Designing a minibinder against a bacterial glycosyltransferase

This site on a bacterial glycosyltransferase family 2 protein poses a mixed chemical problem: greasy side chains lie among charged ones, beside a strand with backbone groups available for hydrogen bonding. A binder has to cover the nonpolar surface without stranding the polar groups.

Target sequence: MQHLVSIIMPCYNSENYIEEAIKSVIGQTYENWELIIIDDCSNDNSISIVKKYCMQDKRILFYQNEKNIGTAKTRNKGVEFAKGQYIAFLDSDDIWYKEKLNKQVFF

Starting binder, 75 residues: MPRYNLSLSDNGRLKASMSADELDELLARLRIIVALIEDADDDSLTADVYEDGRPAPESVTEAANRAIREVMAAR

This is the structural model for those sequences.
Amino acid sequence: MQHLVSIIMPCYNSENYIEEAIKSVIGQTYENWELIIIDDCSNDNSISIVKKYCMQDKRILFYQNEKNIGTAKTRNKGVEFAKGQYIAFLDSDDIWYKEKLNKQVFF
Amino acid sequence: MPRYNLSLSDNGRLKASMSADELDELLARLRIIVALIEDADDDSLTADVYEDGRPAPESVTEAANRAIREVMAAR
């Protein structure tokens, strides 16, 4: 039995980084996750990239802030959507190795 | 691919995107997201739904927009 991990990813003008960050989540050997991407009013290609992955994987949710509120408040918004027993954070410009969740979630 | 894809818009601006394999699952997620939107007017939110990559049948799109109205009315 795998507990659900809610992965919070704040996003702001991350078109050059966000696809690899998302792929590193999809590539996790731990499968029972949801990825909650909260966009803080990006005006680059970040949104179109994220929407593509949302259409391909039901574990990925996209939400867009009405205005730019900053990374901390955007992260907190993501926590409000989280349904998992565990919360993890991944910045949109960072990459997880494939065993990250498996190593972190075990007691 | 998930069978259903939904885009939620606020006055034409993308607000959320989600997908699911079952309609009930999609609508349950939609209700949660709509309940958490703080600044929407009663009739500013609309859903566009795609089923298997095509616009969903009218009955499905109506079910999604009905779910939005129900959540907004209860708030």

All structures and outcomes here are model predictions, untested by experiment. Each round mutates the binder's parent sequence, meaning the best design so far, and is judged against it.

Round 1. Q: Does the Ile37Tyr variant still hold onto the target as well as before? A: No, it is predicted to hold on far less well. In this binder loop, isoleucine packs against target Tyr63. Tyrosine keeps that contact and reaches target Glu66, while binder Lys15 loses its packing on Tyr63. These small shifts hardly explain so large a drop.

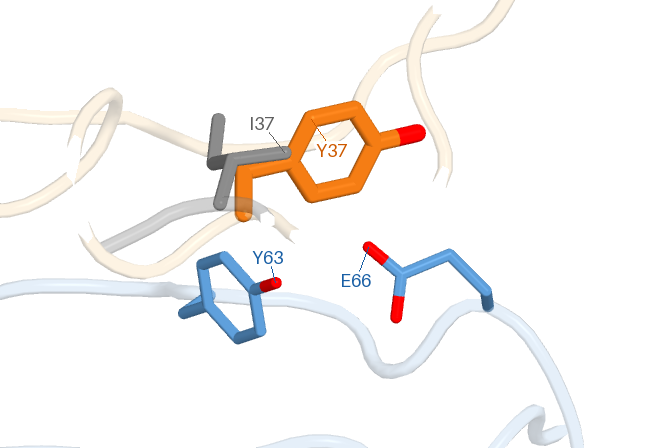
Ile37Tyr beside target Tyr63 and Glu66, with the old side chain gray, the new one orange and target residues blue. Here and below, any dashes link polar atoms that lie close in one sampled model; the text counts only contacts that most of the models share.

Round 2. Q: Does Asn5Met help or hurt? A: It hurts badly in the prediction. Both side chains rest on target Met55 from the binder's first strand, so the greasier methionine finds no new partner. Binder Ser7 also loses its hydrogen bond to target Lys51, though that alone may not account for the result.

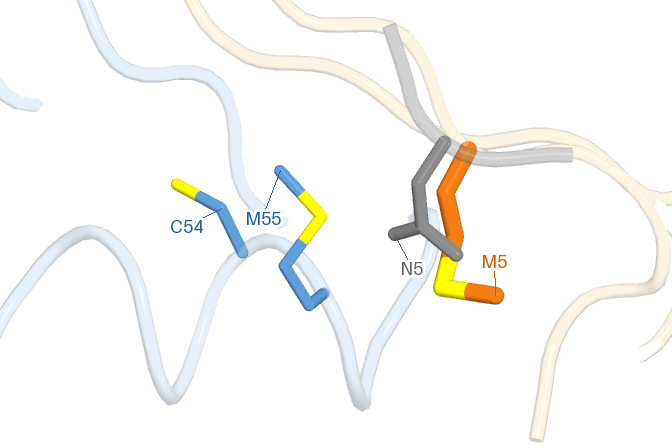
Asn5Met with target Cys54 and Met55.

Round 3. Q: Does the binder bind the target better with Ser17Met? A: Yes, predicted binding is better, and Met17 joins the parent sequence. Serine, on the second strand, touches target Cys54 and Phe62 and pairs with the Phe62 backbone. Methionine keeps all this and adds target Lys51 and Met55. Its long, flexible side chain probably fills nonpolar space between the target's helix and strand.

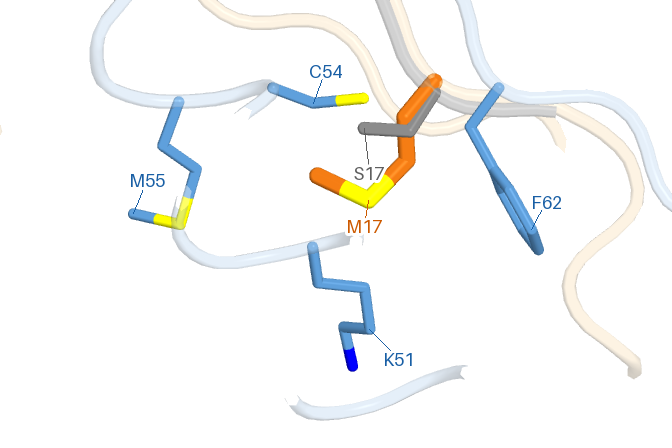
Ser17Met with target Lys51, Cys54, Met55 and Phe62.

Round 4. Q: Does Lys15Tyr improve binding, or is it a liability? A: It's a large predicted liability. On the second strand, tyrosine preserves backbone pairing with target Gln64 and packing on target Tyr63. It gives up lysine's additional hydrogen bond to Gln64 and salt bridge with target Glu66, suggesting that ring packing is a poor substitute for these polar contacts.

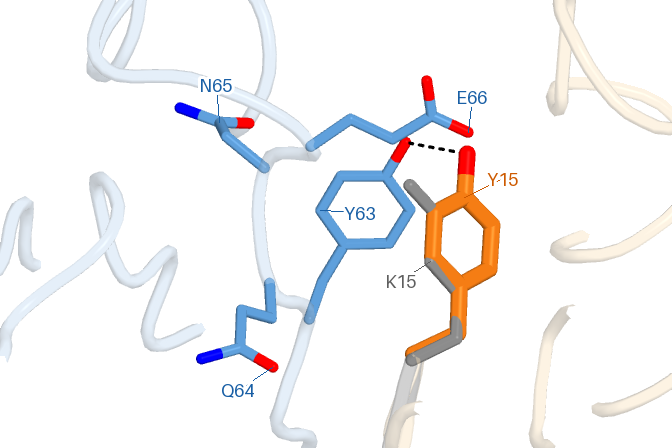
Lys15Tyr with target Tyr63, Gln64, Asn65 and Glu66.

Round 5. Q: Does the Met17Tyr variant grip the target as well as its parent? A: No, its modelled grip is weaker. Tyrosine meets the same target residues, Lys51, Cys54, Met55 and Phe62, and the backbone pairing survives. A rigid ring may fit this space less comfortably than methionine, and binder Asp39 now sits near the like-charged target Glu66.

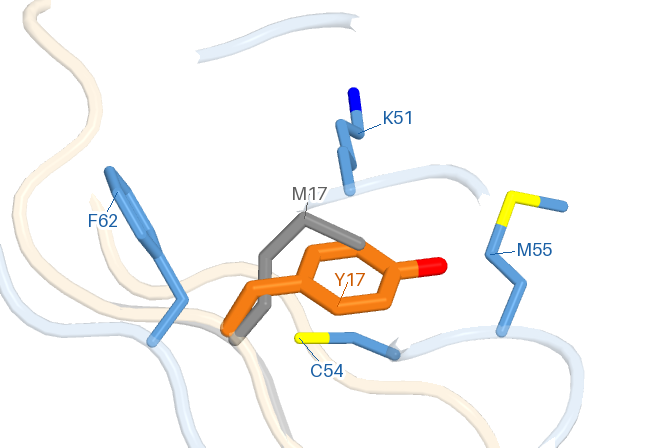
Met17Tyr with target Lys51, Cys54, Met55 and Phe62.

Round 6. Q: Does Ile33Tyr help or hurt? A: It is predicted to hurt a great deal. From the binder's first helix, either residue packs against target Leu61, Tyr63 and Phe81, but with tyrosine, binder Ala16 loses touch with Tyr63. The larger ring and its hydroxyl may be hard to accommodate in this hydrophobic cluster.

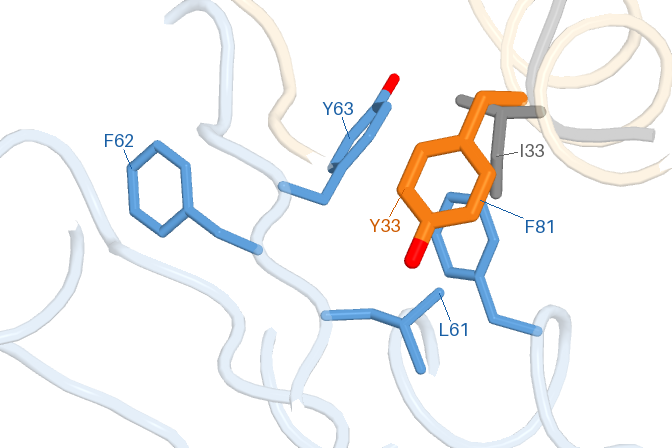
Ile33Tyr with target Leu61, Tyr63 and Phe81.

Round 7. Q: Is binding better with Leu36Gly? A: Yes, the model favors it, and Gly36 is carried forward. Leucine, at the end of the first helix, packs on target Phe81. Glycine instead makes a backbone hydrogen bond to target Lys77, while binder Ile32 takes up packing on Phe81 and binder Arg29 gains a salt bridge with target Glu34. Removing bulk may let the helix settle closer.

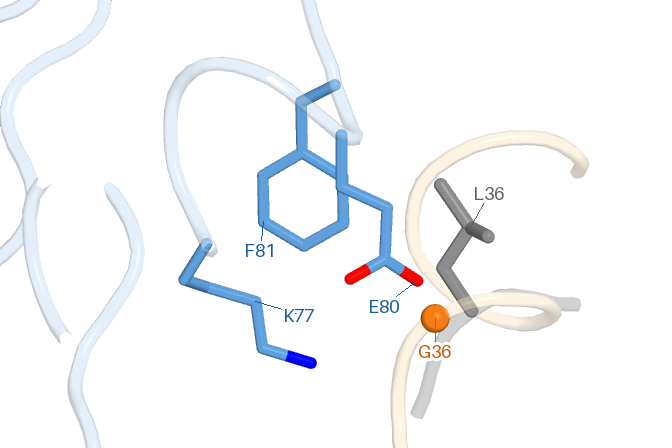
Leu36Gly with target Lys77, Glu80 and Phe81.

Round 8. Q: Do Pro2Leu, Leu14Ala, Lys15Tyr and Asp39Ala together improve binding, or are they a liability? A: They're a severe predicted liability, leaving no reliable placement of the binder. In the parent, Pro2 lies against the target's Gln56 to Lys58 stretch, Leu14 packs on target Lys51 and Phe62, Lys15 bonds to target Gln64, and Asp39 sits near target Glu66. Lys15Tyr is a suspect after round 4, but the blame cannot be apportioned.

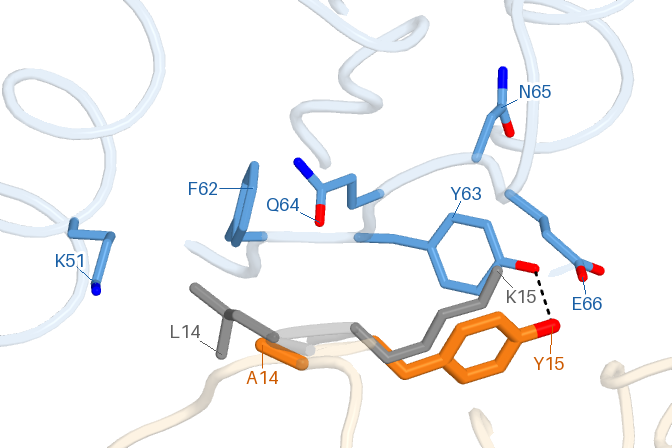
Lys15Tyr and Leu14Ala with target Lys51, Phe62, Tyr63, Gln64 and Glu66.

Round 9. Q: With Asn5Phe, Ser7Glu, Ser19Ala and Ile37Tyr, does the binder hold on as well as before? A: Yes, and even better by prediction, so all four enter the parent sequence. Where asparagine only grazes the target helix, Phe5 covers its Lys51, Cys54 and Met55. Glu7 turns an idle position into a salt bridge with target Lys51. Ala19 trades a hydrogen bond to the target's Cys54 backbone for packing on its Lys58. Tyr37 again touches target Tyr63 and Glu66, but now also bonds to the target's Gln64 backbone. No single mutation can be credited, and the contrast with round 1 suggests that context matters.

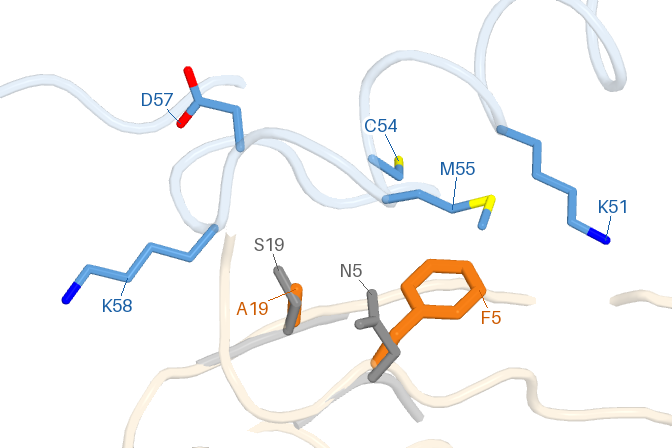
Asn5Phe and Ser19Ala with target Lys51, Cys54, Met55 and Lys58.

Round 10. Q: Do Glu7Phe, Glu25Arg and Ala40Ile help or hurt? A: Together they hurt predicted binding sharply. Phe7 replaces the salt bridge to target Lys51 with packing alone. Arg25, in the first helix, loses glutamate's faint contact with target Lys58, and Ile40 loses the loop's backbone bond from that position to target Glu66. Any of these losses could contribute.

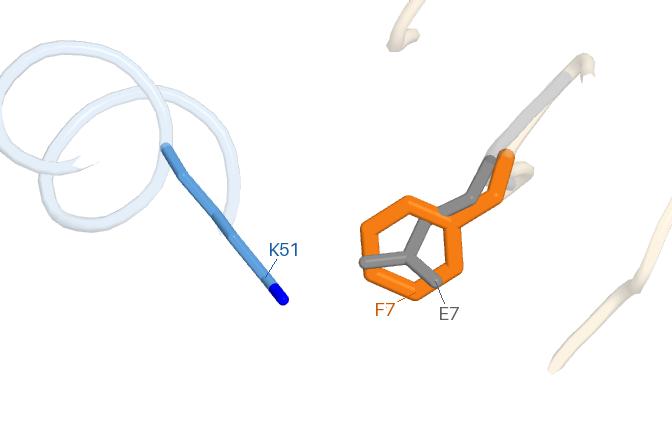
Glu7Phe with target Lys51.

Round 11. Q: Does the binder bind better with Lys15Arg? A: No, it is predicted to bind worse. Arginine retains lysine's charge and hydrogen bonds to target Gln64. However, binder Gly36, Tyr37 and Ala40 lose hydrogen bonds to target Tyr63, Gln64 and Glu66, respectively. The bulkier group may disturb that neighboring stretch of the binder.

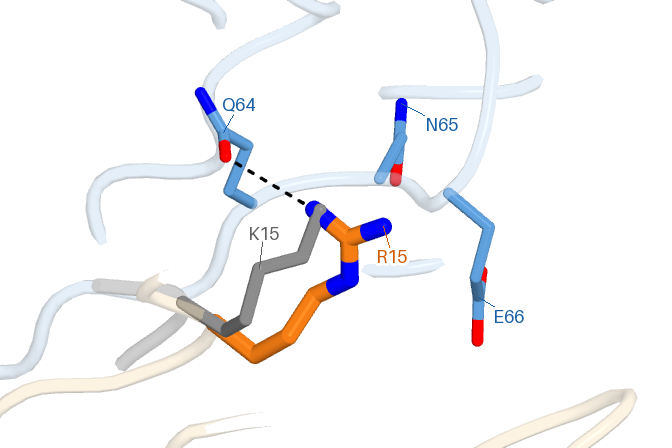
Lys15Arg with target Gln64, Asn65 and Glu66.

Round 12. Q: Is Lys15Arg combined with Leu30His and Ile32Val an improvement or a liability? A: It improves predicted binding, and all three are kept. Arg15 now adds a bond to the target's Asn65 backbone, and the hydrogen bonds lost in round 11 survive. In the first helix, the smaller Val32 still packs on target Phe81, while position 30 has no lasting target contact before or after. Since arginine alone does worse, one or both helix mutations appear to matter, perhaps by adjusting how the helix sits.

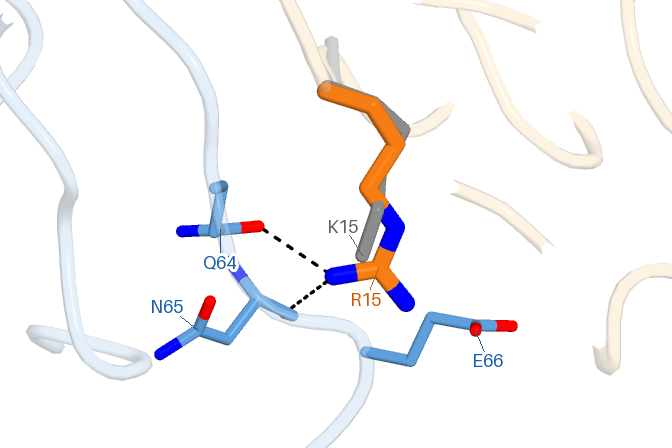
Lys15Arg with target Gln64, Asn65 and Glu66.

Round 13. Q: Does the Asp21Pro variant hold on as well as before? A: No, its computed hold is much weaker. This loop aspartate forms a salt bridge with target Lys58, which proline can only lean against. Binder Glu25 picks up a bridge to that lysine, apparently without compensating, and binder Ala19 loses contact with it. Proline may also strain the loop.

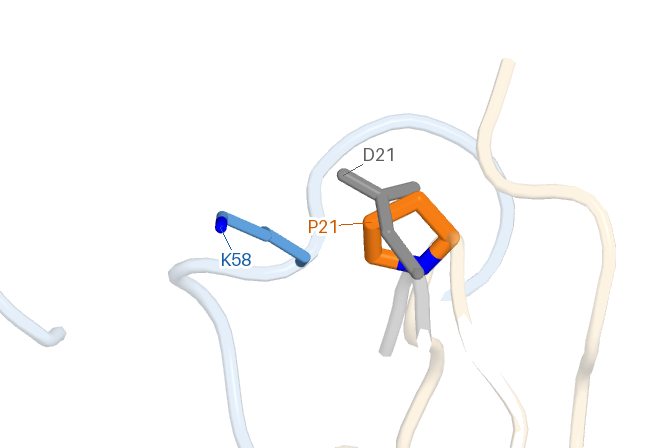
Asp21Pro with target Lys58.

Round 14. Q: Do Ile33Met, Gly36Thr and Tyr37His help or hurt? A: The set hurts in the model. Met33 keeps isoleucine's partners. Thr36 packs on target Phe81 but loses glycine's backbone bonds to target Tyr63 and Lys77. His37 bonds to target Tyr63 but gives up target Gln64 and Glu66. The result fits a preference for glycine at 36 without isolating it.

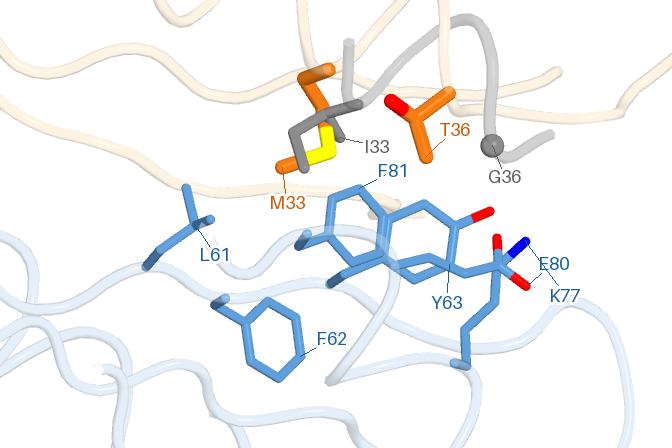
Ile33Met and Gly36Thr with target Leu61, Tyr63, Lys77 and Phe81.

Round 15. Q: Is binding better with Phe5Ala, Arg15Leu, Gly36Ala and Tyr37Met? A: No, the prediction is far worse. Ala5 no longer reaches the target helix, and Leu15 keeps only backbone pairing with target Gln64. Ala36 exchanges its backbone bonds for packing on target Phe81, and Met37 touches only target Tyr63. Several anchors disappear at once, so their separate costs are unknown.

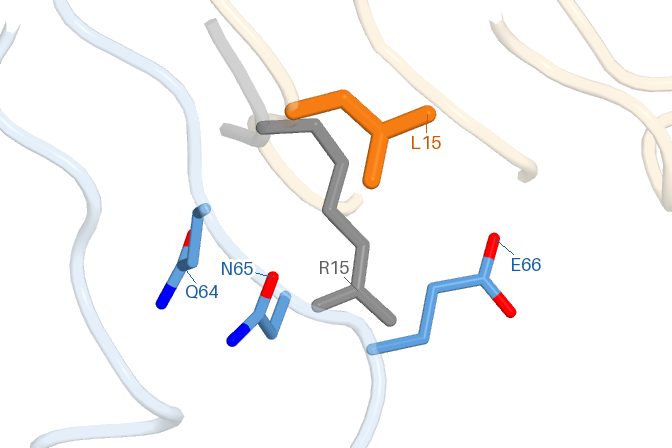
Arg15Leu with target Gln64, Asn65 and Glu66.

Round 16. Q: Do Met17Gln, Arg29Val and Ile33Leu improve binding, or are they a liability? A: They're a major predicted liability, and the model finds no dependable binding arrangement. Glutamine makes a greasy contact polar, valine cannot form arginine's salt bridge with target Glu34, and leucine reshapes the side chain facing target Leu61, Tyr63 and Phe81. Each is a plausible cause.

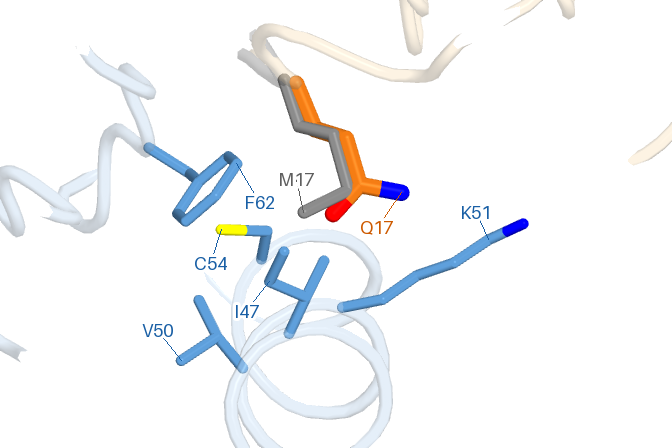
Met17Gln laid onto the parent's pose, with target Lys51, Cys54 and Phe62.

Round 17. Q: Does the Tyr37Met variant still hold onto the target as well as before? A: Yes, about as well by prediction, so the parent sequence stays. Methionine keeps the packing on target Tyr63 but loses target Gln64 and Glu66. Binder Arg13 gains bonds to the target's Asn65 and Glu66 backbone, possibly offsetting this. Tyrosine seems dispensable in this setting.

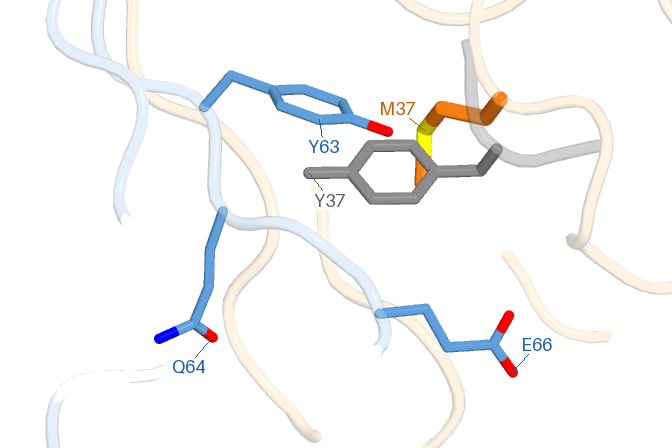
Tyr37Met with target Tyr63, Gln64 and Glu66.

The best design comes from round 12, with a confidently modelled interface and far better predicted binding than the starting binder.

Final sequence: MPRYFLELSDNGRLRAMMAADELDELLARHRVIVAGYEDADDDSLTADVYEDGRPAPESVTEAANRAIREVMAAR

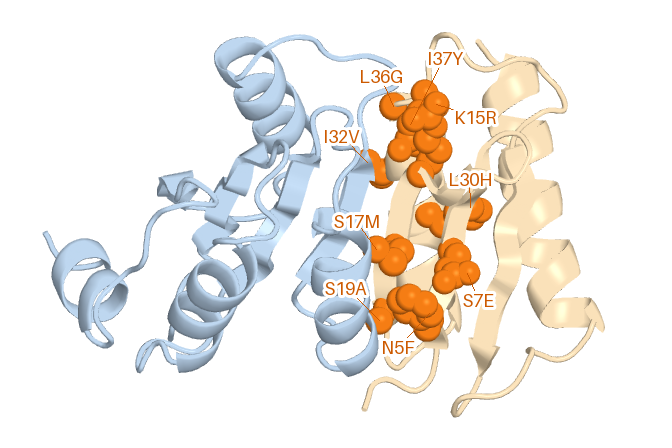
The whole final complex, with the target pale blue, the binder pale orange and side chains that differ from the start as orange spheres.

What does this target want? The predictions favor a binder strand that pairs with the backbone of target Phe62 and Gln64, flanked by well-fitted nonpolar side chains. Methionine at binder position 17 suits the space by target Cys54 and Phe62, and Ile33 suits target Leu61, Tyr63 and Phe81. Glycine at 36 favors backbone bonding, while 37 accepts tyrosine or methionine against target Tyr63.

Around that core, the favored design matches charges: binder Glu7 with target Lys51, Asp21 with target Lys58, and Arg29 with target Glu34. Position 15 favors a long, positive hydrogen-bond donor, with arginine preferred only alongside the His30 and Val32 pair. Phe5 covers the target helix, though its benefit, like that of Glu7, appears only within a group of mutations.

The predictions argue against tyrosine at binder positions 15, 17 and 33, methionine at 5 and proline at 21, and they give little support to restoring a side chain at 36. They also favor judging each mutation in context, since one that does poorly alone can belong to a better combination.